Engineer: The target is a phage tail assembly protein: MTTNTEKKIPTWLTLTDEGVTITLRYPTELNHVKTDKVVMRAPTVRDVRAAGAVSGGDAEKRELQLFSSLTEIPPGDLEGLKVVDYSRVQDGYFRMVEESEL

The starting nanobody, numbered sequentially, is: QVQLVESGGGLVQAGGSLRLSCAASGFISDNGIMAWYRQAPGKEREWVAAILVAIELTKYADSVKGRFTISRDNAKNTVYLQMNSLKPEDTAVYYCYVKDDGKYWGQGTQVTVSA

This is the structural model for those sequences.
Amino acid sequence: MTTNTEKKIPTWLTLTDEGVTITLRYPTELNHVKTDKVVMRAPTVRDVRAAGAVSGGDAEKRELQLFSSLTEIPPGDLEGLKVVDYSRVQDGYFRMVEESEL
Amino acid sequence: QVQLVESGGGLVQAGGSLRLSCAASGFISDNGIMAWYRQAPGKEREWVAAILVAIELTKYADSVKGRFTISRDNAKNTVYLQMNSLKPEDTAVYYCYVKDDGKYWGQGTQVTVSA
Repeated sequence: MTTNTEKKIPTWLTLTDEGVTITLRYPTELNHVKTDKVVMRAPTVRDVRAAGAVSGGDAEKRELQLFSSLTEIPPGDLEGLKVVDYSRVQDGYFRMVEESEL
Repeated sequence: QVQLVESGGGLVQAGGSLRLSCAASGFISDNGIMAWYRQAPGKEREWVAAILVAIELTKYADSVKGRFTISRDNAKNTVYLQMNSLKPEDTAVYYCYVKDDGKYWGQGTQVTVSA
């Protein structure tokens, strides 16, 4: 069942067997390096549980911890992304956990 | 096994609001996804909104962005769809959906938006 008008992969997203690569609209300093791409590995059940254990029930904190683990980018650097780029990271994560159902 | 019970549908005038609820029985893991779909007469069932259980990240179909809000009450194991600024085009049977160890559908609740 199609969940939007088109099931096209955006030009800024590359799907791999191990995860996704997200191209940033606004290259920025991540891990002290100016970066235009974020590599995010597919989450395991352990990854999700570990983020839950440290977040104290705070969903936004859990998300940042999880994304930090999957990208190897500190939470503070992730918070420094422009909104459009953070939204790209979120969409990349969604596509990995839903595959193509959304 | 997860069973889903929707409520909150009804008849409303264009521009009005409705809040749909879906109570889930059974366990939904942190890897679970809860969503709303809808099906208008003669059309294919289409996705409306989703929420990831673990991180509560939400996503919406373009046709409902800014008008609909999906949310979840962890204590009640319930997902909601707040529908504002309703249009006749939103008329459909709305289905609650959960993806976890399997795929589970509710029975649906009718939403009718009159001009």

Analyst: Every structure, gain, loss and tie here is a computational estimate, not a measurement.

Engineer: The first step is N31Y in the binder's CDR1, where Asn31 only grazes target Val45 and Val48. What happens?

Analyst: It is computed to be neutral and is not kept. Tyr31 rests against both valines, but the pose shifts and binder Glu56 leaves target Ala59, perhaps cancelling the benefit.

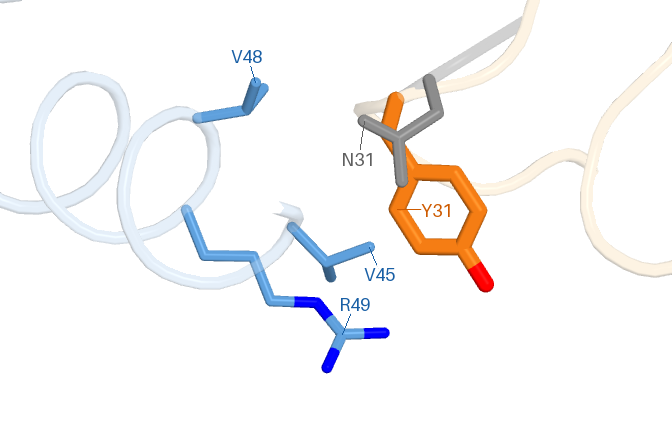
N31Y near Val45, Val48 and Arg49, with the old side chain gray, the new orange and target residues blue. Dashes in these pictures mark polar contacts in a single prediction; the discussion ignores those that don't recur across predictions.

Engineer: What about I55V in CDR2? Ile55 nestles among target Arg62, Glu63, Phe67 and Tyr93.

Analyst: That is inferior by the score. No reliable pose emerges, but valine may be too short to fill this site.

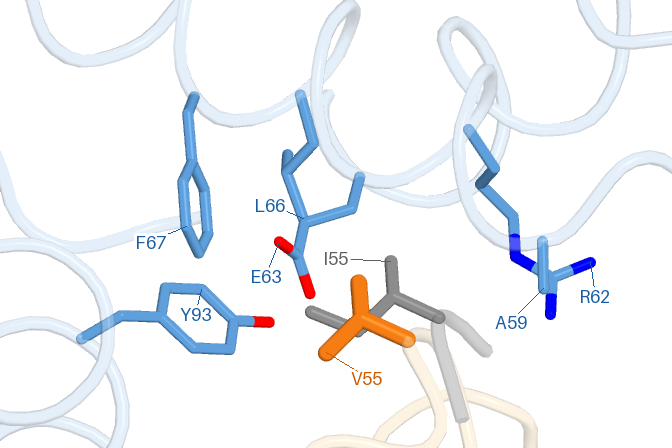
I55V with target Arg62, Glu63, Phe67 and Tyr93.

Engineer: Next is I33L+K99R. Ile33 lies against target Val97 and Glu98, while Lys99 in CDR3 forms a salt bridge with that glutamate.

Analyst: The pair is computed to be favorable and gives the best design so far. Leu33 meets target Phe94, and Arg99 touches target Glu99 and hydrogen-bonds to the Val97 backbone. Arginine's extra hydrogen-bond donors may help, though neither edit can be credited alone.

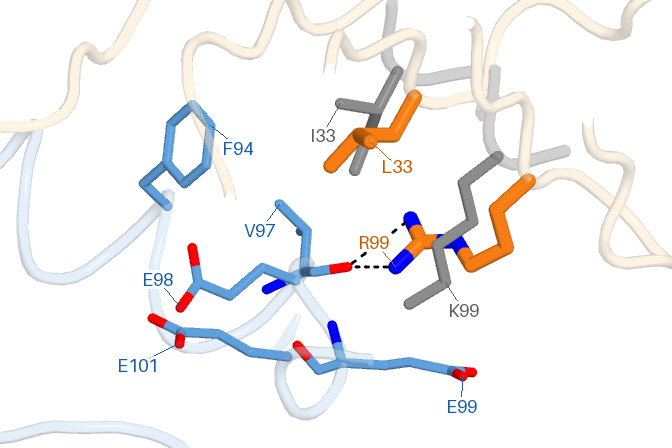
I33L+K99R with target Phe94, Val97, Glu98 and Glu99.

Engineer: And A54D? Ala54 in CDR2 brushes target Val48 and Arg62.

Analyst: A weaker binder is expected. Asp54 has a backbone hydrogen bond to Arg62 and presses against Val48, where a charge may be costly to shield from water.

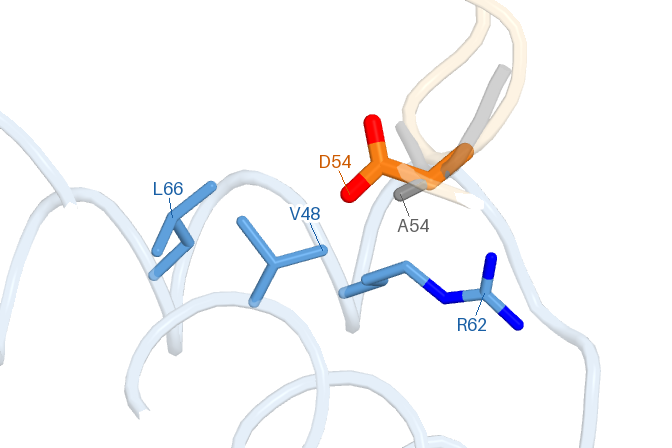
A54D with target Val48, Arg62 and Leu66.

Engineer: N31L returns to Asn31, still at the edge of target Val45 and Val48.

Analyst: This is superior by the score and carries forward. Leu31 packs against both valines. Tyrosine reaches them too, so leucine's advantage may be covering this nonpolar patch without shifting the pose.

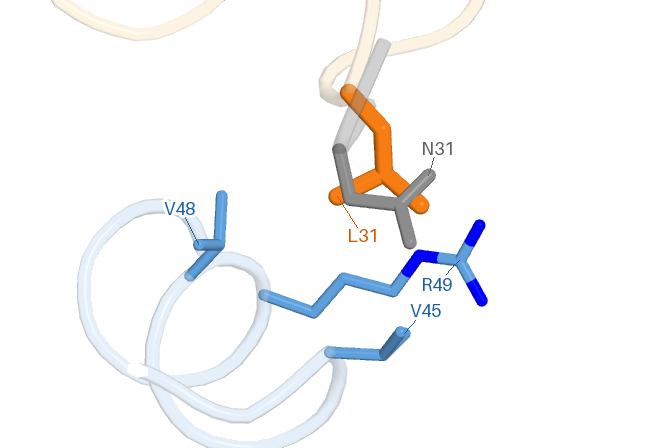
N31L with target Val45, Val48 and Arg49.

Engineer: How does A50F+I55L fare? Ala50 in CDR2 skims target Phe94 and Leu102, and Ile55 contacts target Arg62, Glu63, Phe67 and Tyr93.

Analyst: It is computed to be strongly unfavorable, with no dependable pose. Phenylalanine may crowd the interface, but either edit could contribute.

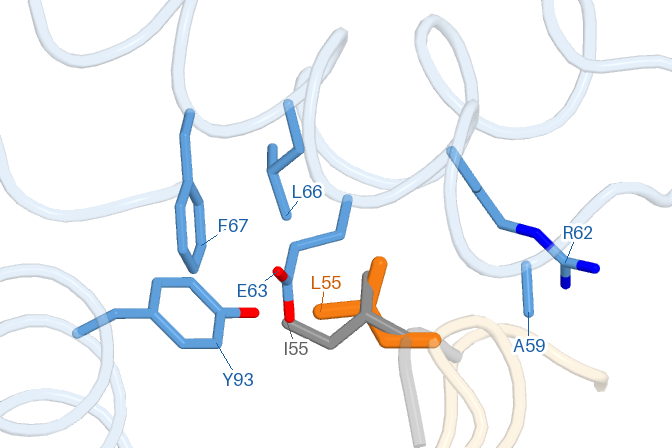
I55L with target Arg62, Glu63, Phe67 and Tyr93.

Engineer: What if I55E replaces that same isoleucine?

Analyst: Expected binding is much weaker. The placement is uncertain, but a carboxylate probably suits neither the target's aromatic rings nor its negatively charged Glu63.

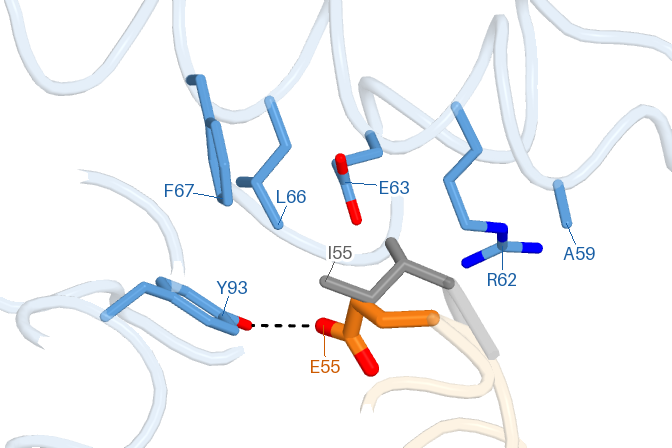
I55E with target Glu63, Phe67 and Tyr93.

Engineer: Now D30E+M34E+Y97F. Asp30 forms a salt bridge with target Arg62. Met34, also in CDR1, and Tyr97 in CDR3 make no lasting target contact.

Analyst: Together they are computed to be favorable, and all are kept. Glu30 retains the bridge, Glu34 has no steady partner, and Phe97 grazes target Glu101. Binder Arg99 and Lys103 gain salt bridges to Glu101, while Leu33 leaves target Phe94. The charge pairing may explain the gain, but no edit is isolated.

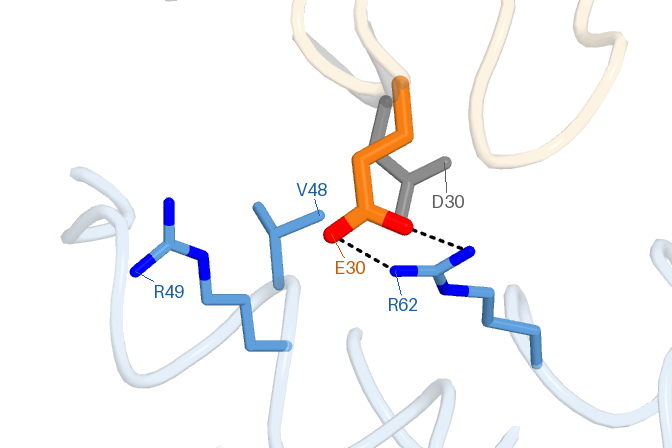
D30E with target Val48, Arg49 and Arg62.

Engineer: What does E56L do? Glu56 in CDR2 leans on target Ala59.

Analyst: It is about level by the score, so glutamate stays. Leucine touches the same alanine, suggesting that charge matters little here.

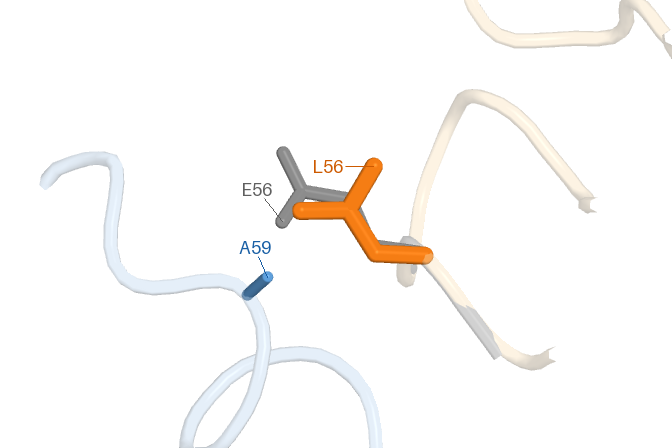
E56L with target Ala59.

Engineer: Consider E30Q+L52I. Glu30 pairs with target Arg62, and Leu52 in CDR2 sits against target Tyr93, Phe94 and Val97.

Analyst: The combination is computed to be unfavorable. Ile52 keeps those partners, but Gln30 merely brushes target Val48. Losing the salt bridge may outweigh new contacts by binder Leu33 and Ala54, though isoleucine's shape could also matter.

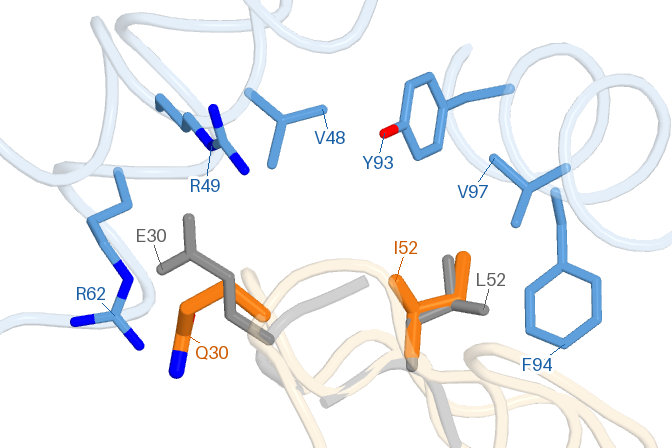
E30Q+L52I with target Arg62, Tyr93, Phe94 and Val97.

Engineer: And I55L alone, where isoleucine touches target Arg62, Glu63, Phe67 and Tyr93?

Analyst: By the score, it is inferior to the best design so far. Leu55 trades Arg62 for target Leu66. Since valine and glutamate also lose, the site seems to prefer isoleucine's particular nonpolar shape.

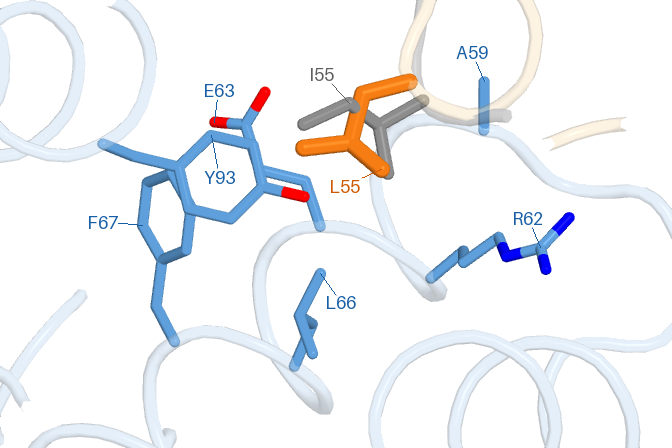
I55L with target Arg62, Leu66, Phe67 and Tyr93.

Engineer: The next step is L33P in CDR1. Leu33 now rests on target Glu98.

Analyst: A far weaker binder is expected, and its position cannot be trusted. Proline restricts the backbone and removes an amide hydrogen, which may distort the loop.

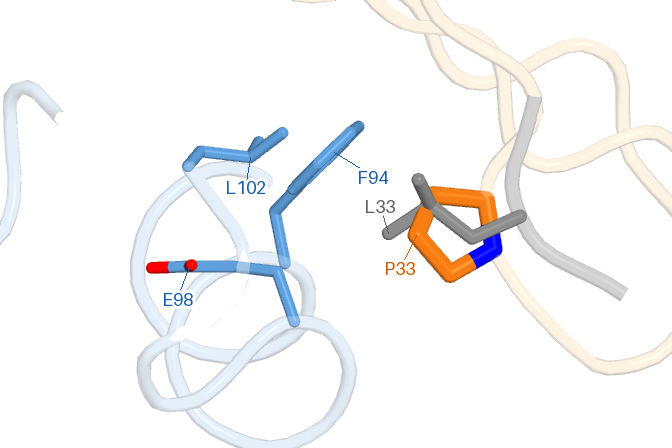
L33P laid onto the earlier design's pose, with target Phe94, Glu98 and Leu102.

Engineer: What about I51Y? Ile51 in CDR2 hardly reaches target Phe94.

Analyst: It is far inferior by the score, with no convincing pose. Target contacts don't explain that; the bulky ring may disrupt the nanobody's own packing.

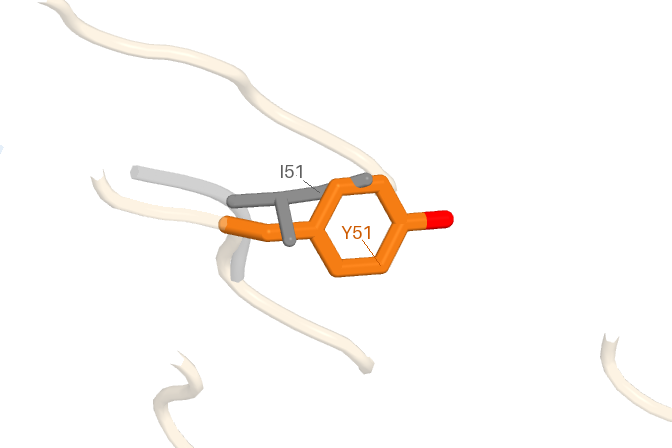
I51Y, with no target residue close enough to draw.

Engineer: Then comes L57I+K59R in CDR2. Leu57 contacts target Gln90 and Phe94. Lys59 also touches Phe94, bridges to target Asp91 and sits near the like-charged target Arg95.

Analyst: The computed effect is highly unfavorable. Packing around Phe94 may suffer, but there is no reliable pose, and this step cannot separate the edits.

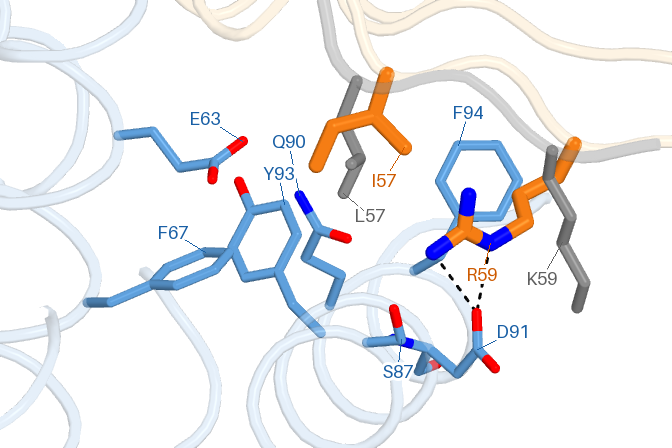
L57I+K59R with target Gln90, Asp91 and Phe94.

Engineer: And K103G? Lys103 in CDR3 forms a salt bridge with target Glu101.

Analyst: Binding is expected to weaken. Glycine makes no stable contact, and binder Arg99 also loses Glu101, settling against target Glu98. Binder Leu33 regains target Phe94, apparently too little to replace the charge pairing.

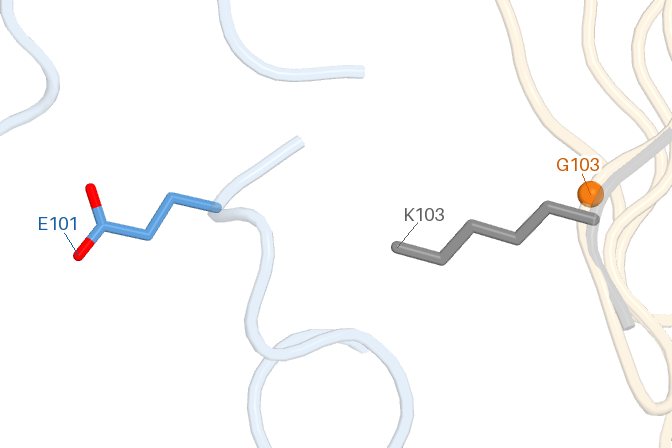
K103G with target Glu101.

Engineer: How about E30P+T58D? Glu30 bridges to target Arg62, and Thr58 in CDR2 lightly touches target Phe94.

Analyst: That is markedly inferior by the score and cannot be placed with confidence. Proline cannot keep the bridge and may bend CDR1, although Asp58 could share the blame.

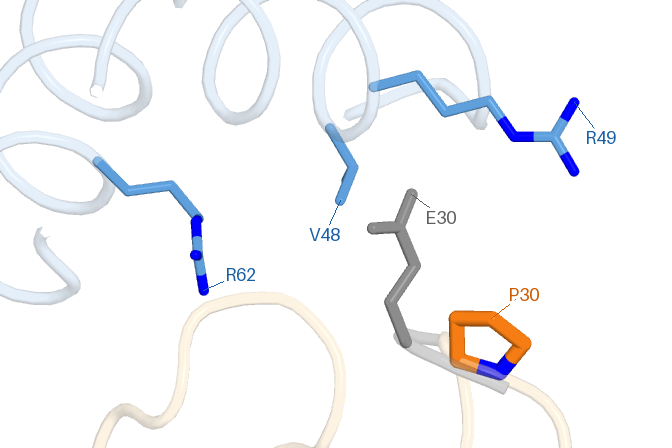
E30P with target Val48, Arg49 and Arg62.

Engineer: What does L57I do alone, replacing the leucine against target Gln90 and Phe94?

Analyst: It is expected to be a much weaker binder. Yet Ile57 keeps both partners and adds target Glu63, Phe67 and Tyr93, while binder Glu30 gains target Arg49 and binder Ile55 gains target Leu66. These contacts don't explain the loss; branching next to the backbone might cause strain. This edit could suffice to explain the L57I+K59R result.

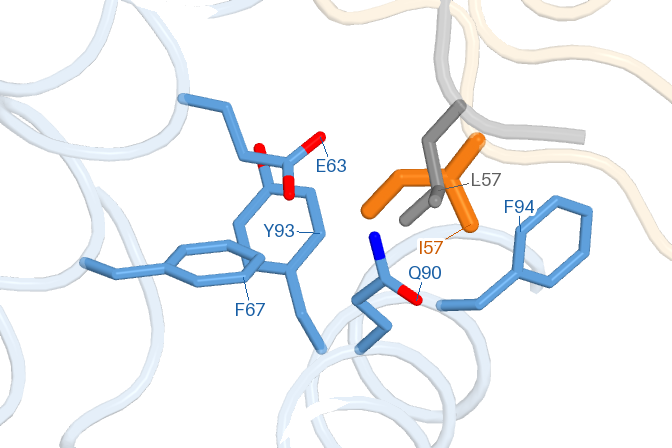
L57I with target Glu63, Phe67, Gln90, Tyr93 and Phe94.

Engineer: And G32A? Gly32 in CDR1 has no persistent target contact.

Analyst: It is computed to be favorable and is kept. Ala32 has no steady contact either, though binder Arg99 now also lies against target Glu98. Alanine may help indirectly by making the loop less flexible.

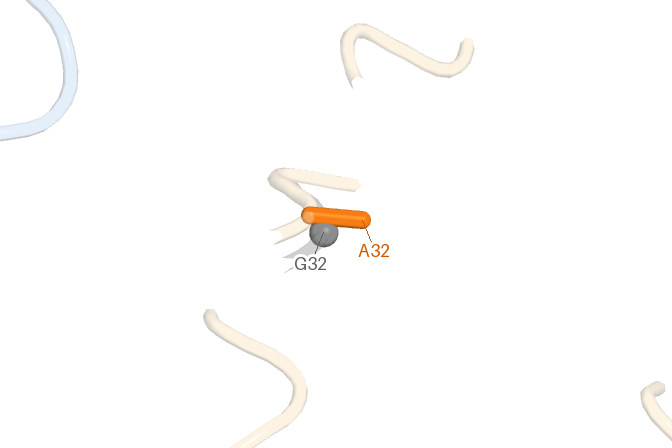
G32A, with no target residue close enough to draw.

Engineer: Which design is best overall?

Analyst: The one carrying D30E+N31L+G32A+I33L+M34E+Y97F+K99R. It is far superior to the start by the score, with a confidently predicted interface: QVQLVESGGGLVQAGGSLRLSCAASGFISELALEAWYRQAPGKEREWVAAILVAIELTKYADSVKGRFTISRDNAKNTVYLQMNSLKPEDTAVYYCFVRDDGKYWGQGTQVTVSA

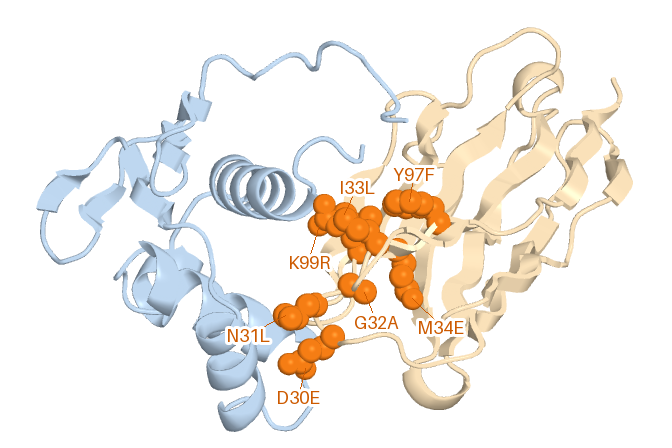
The final complex, with the target pale blue, the binder pale orange and the changed side chains as orange spheres.

Engineer: What does this target want from a binder?

Analyst: The predictions favor a precisely shaped nonpolar core in CDR2. Binder Ile55 fits among target Arg62, Glu63, Phe67 and Tyr93, binder Leu57 covers target Gln90 and Phe94, and binder Leu52 meets target Tyr93, Phe94 and Val97. In CDR1, they favor Leu31 against target Val45 and Val48, with alanine at position 32.

Around that core, they favor complementary charges: an acid at binder position 30 for target Arg62, and basic side chains at 99 and 103 for target Glu101.

They disfavor valine, leucine or glutamate at binder position 55, isoleucine at 57, aspartate at 54, tyrosine at 51, proline at 33, and variants that give up those salt bridges. Even swapping leucine and isoleucine can be costly, and added contacts need not mean stronger predicted binding.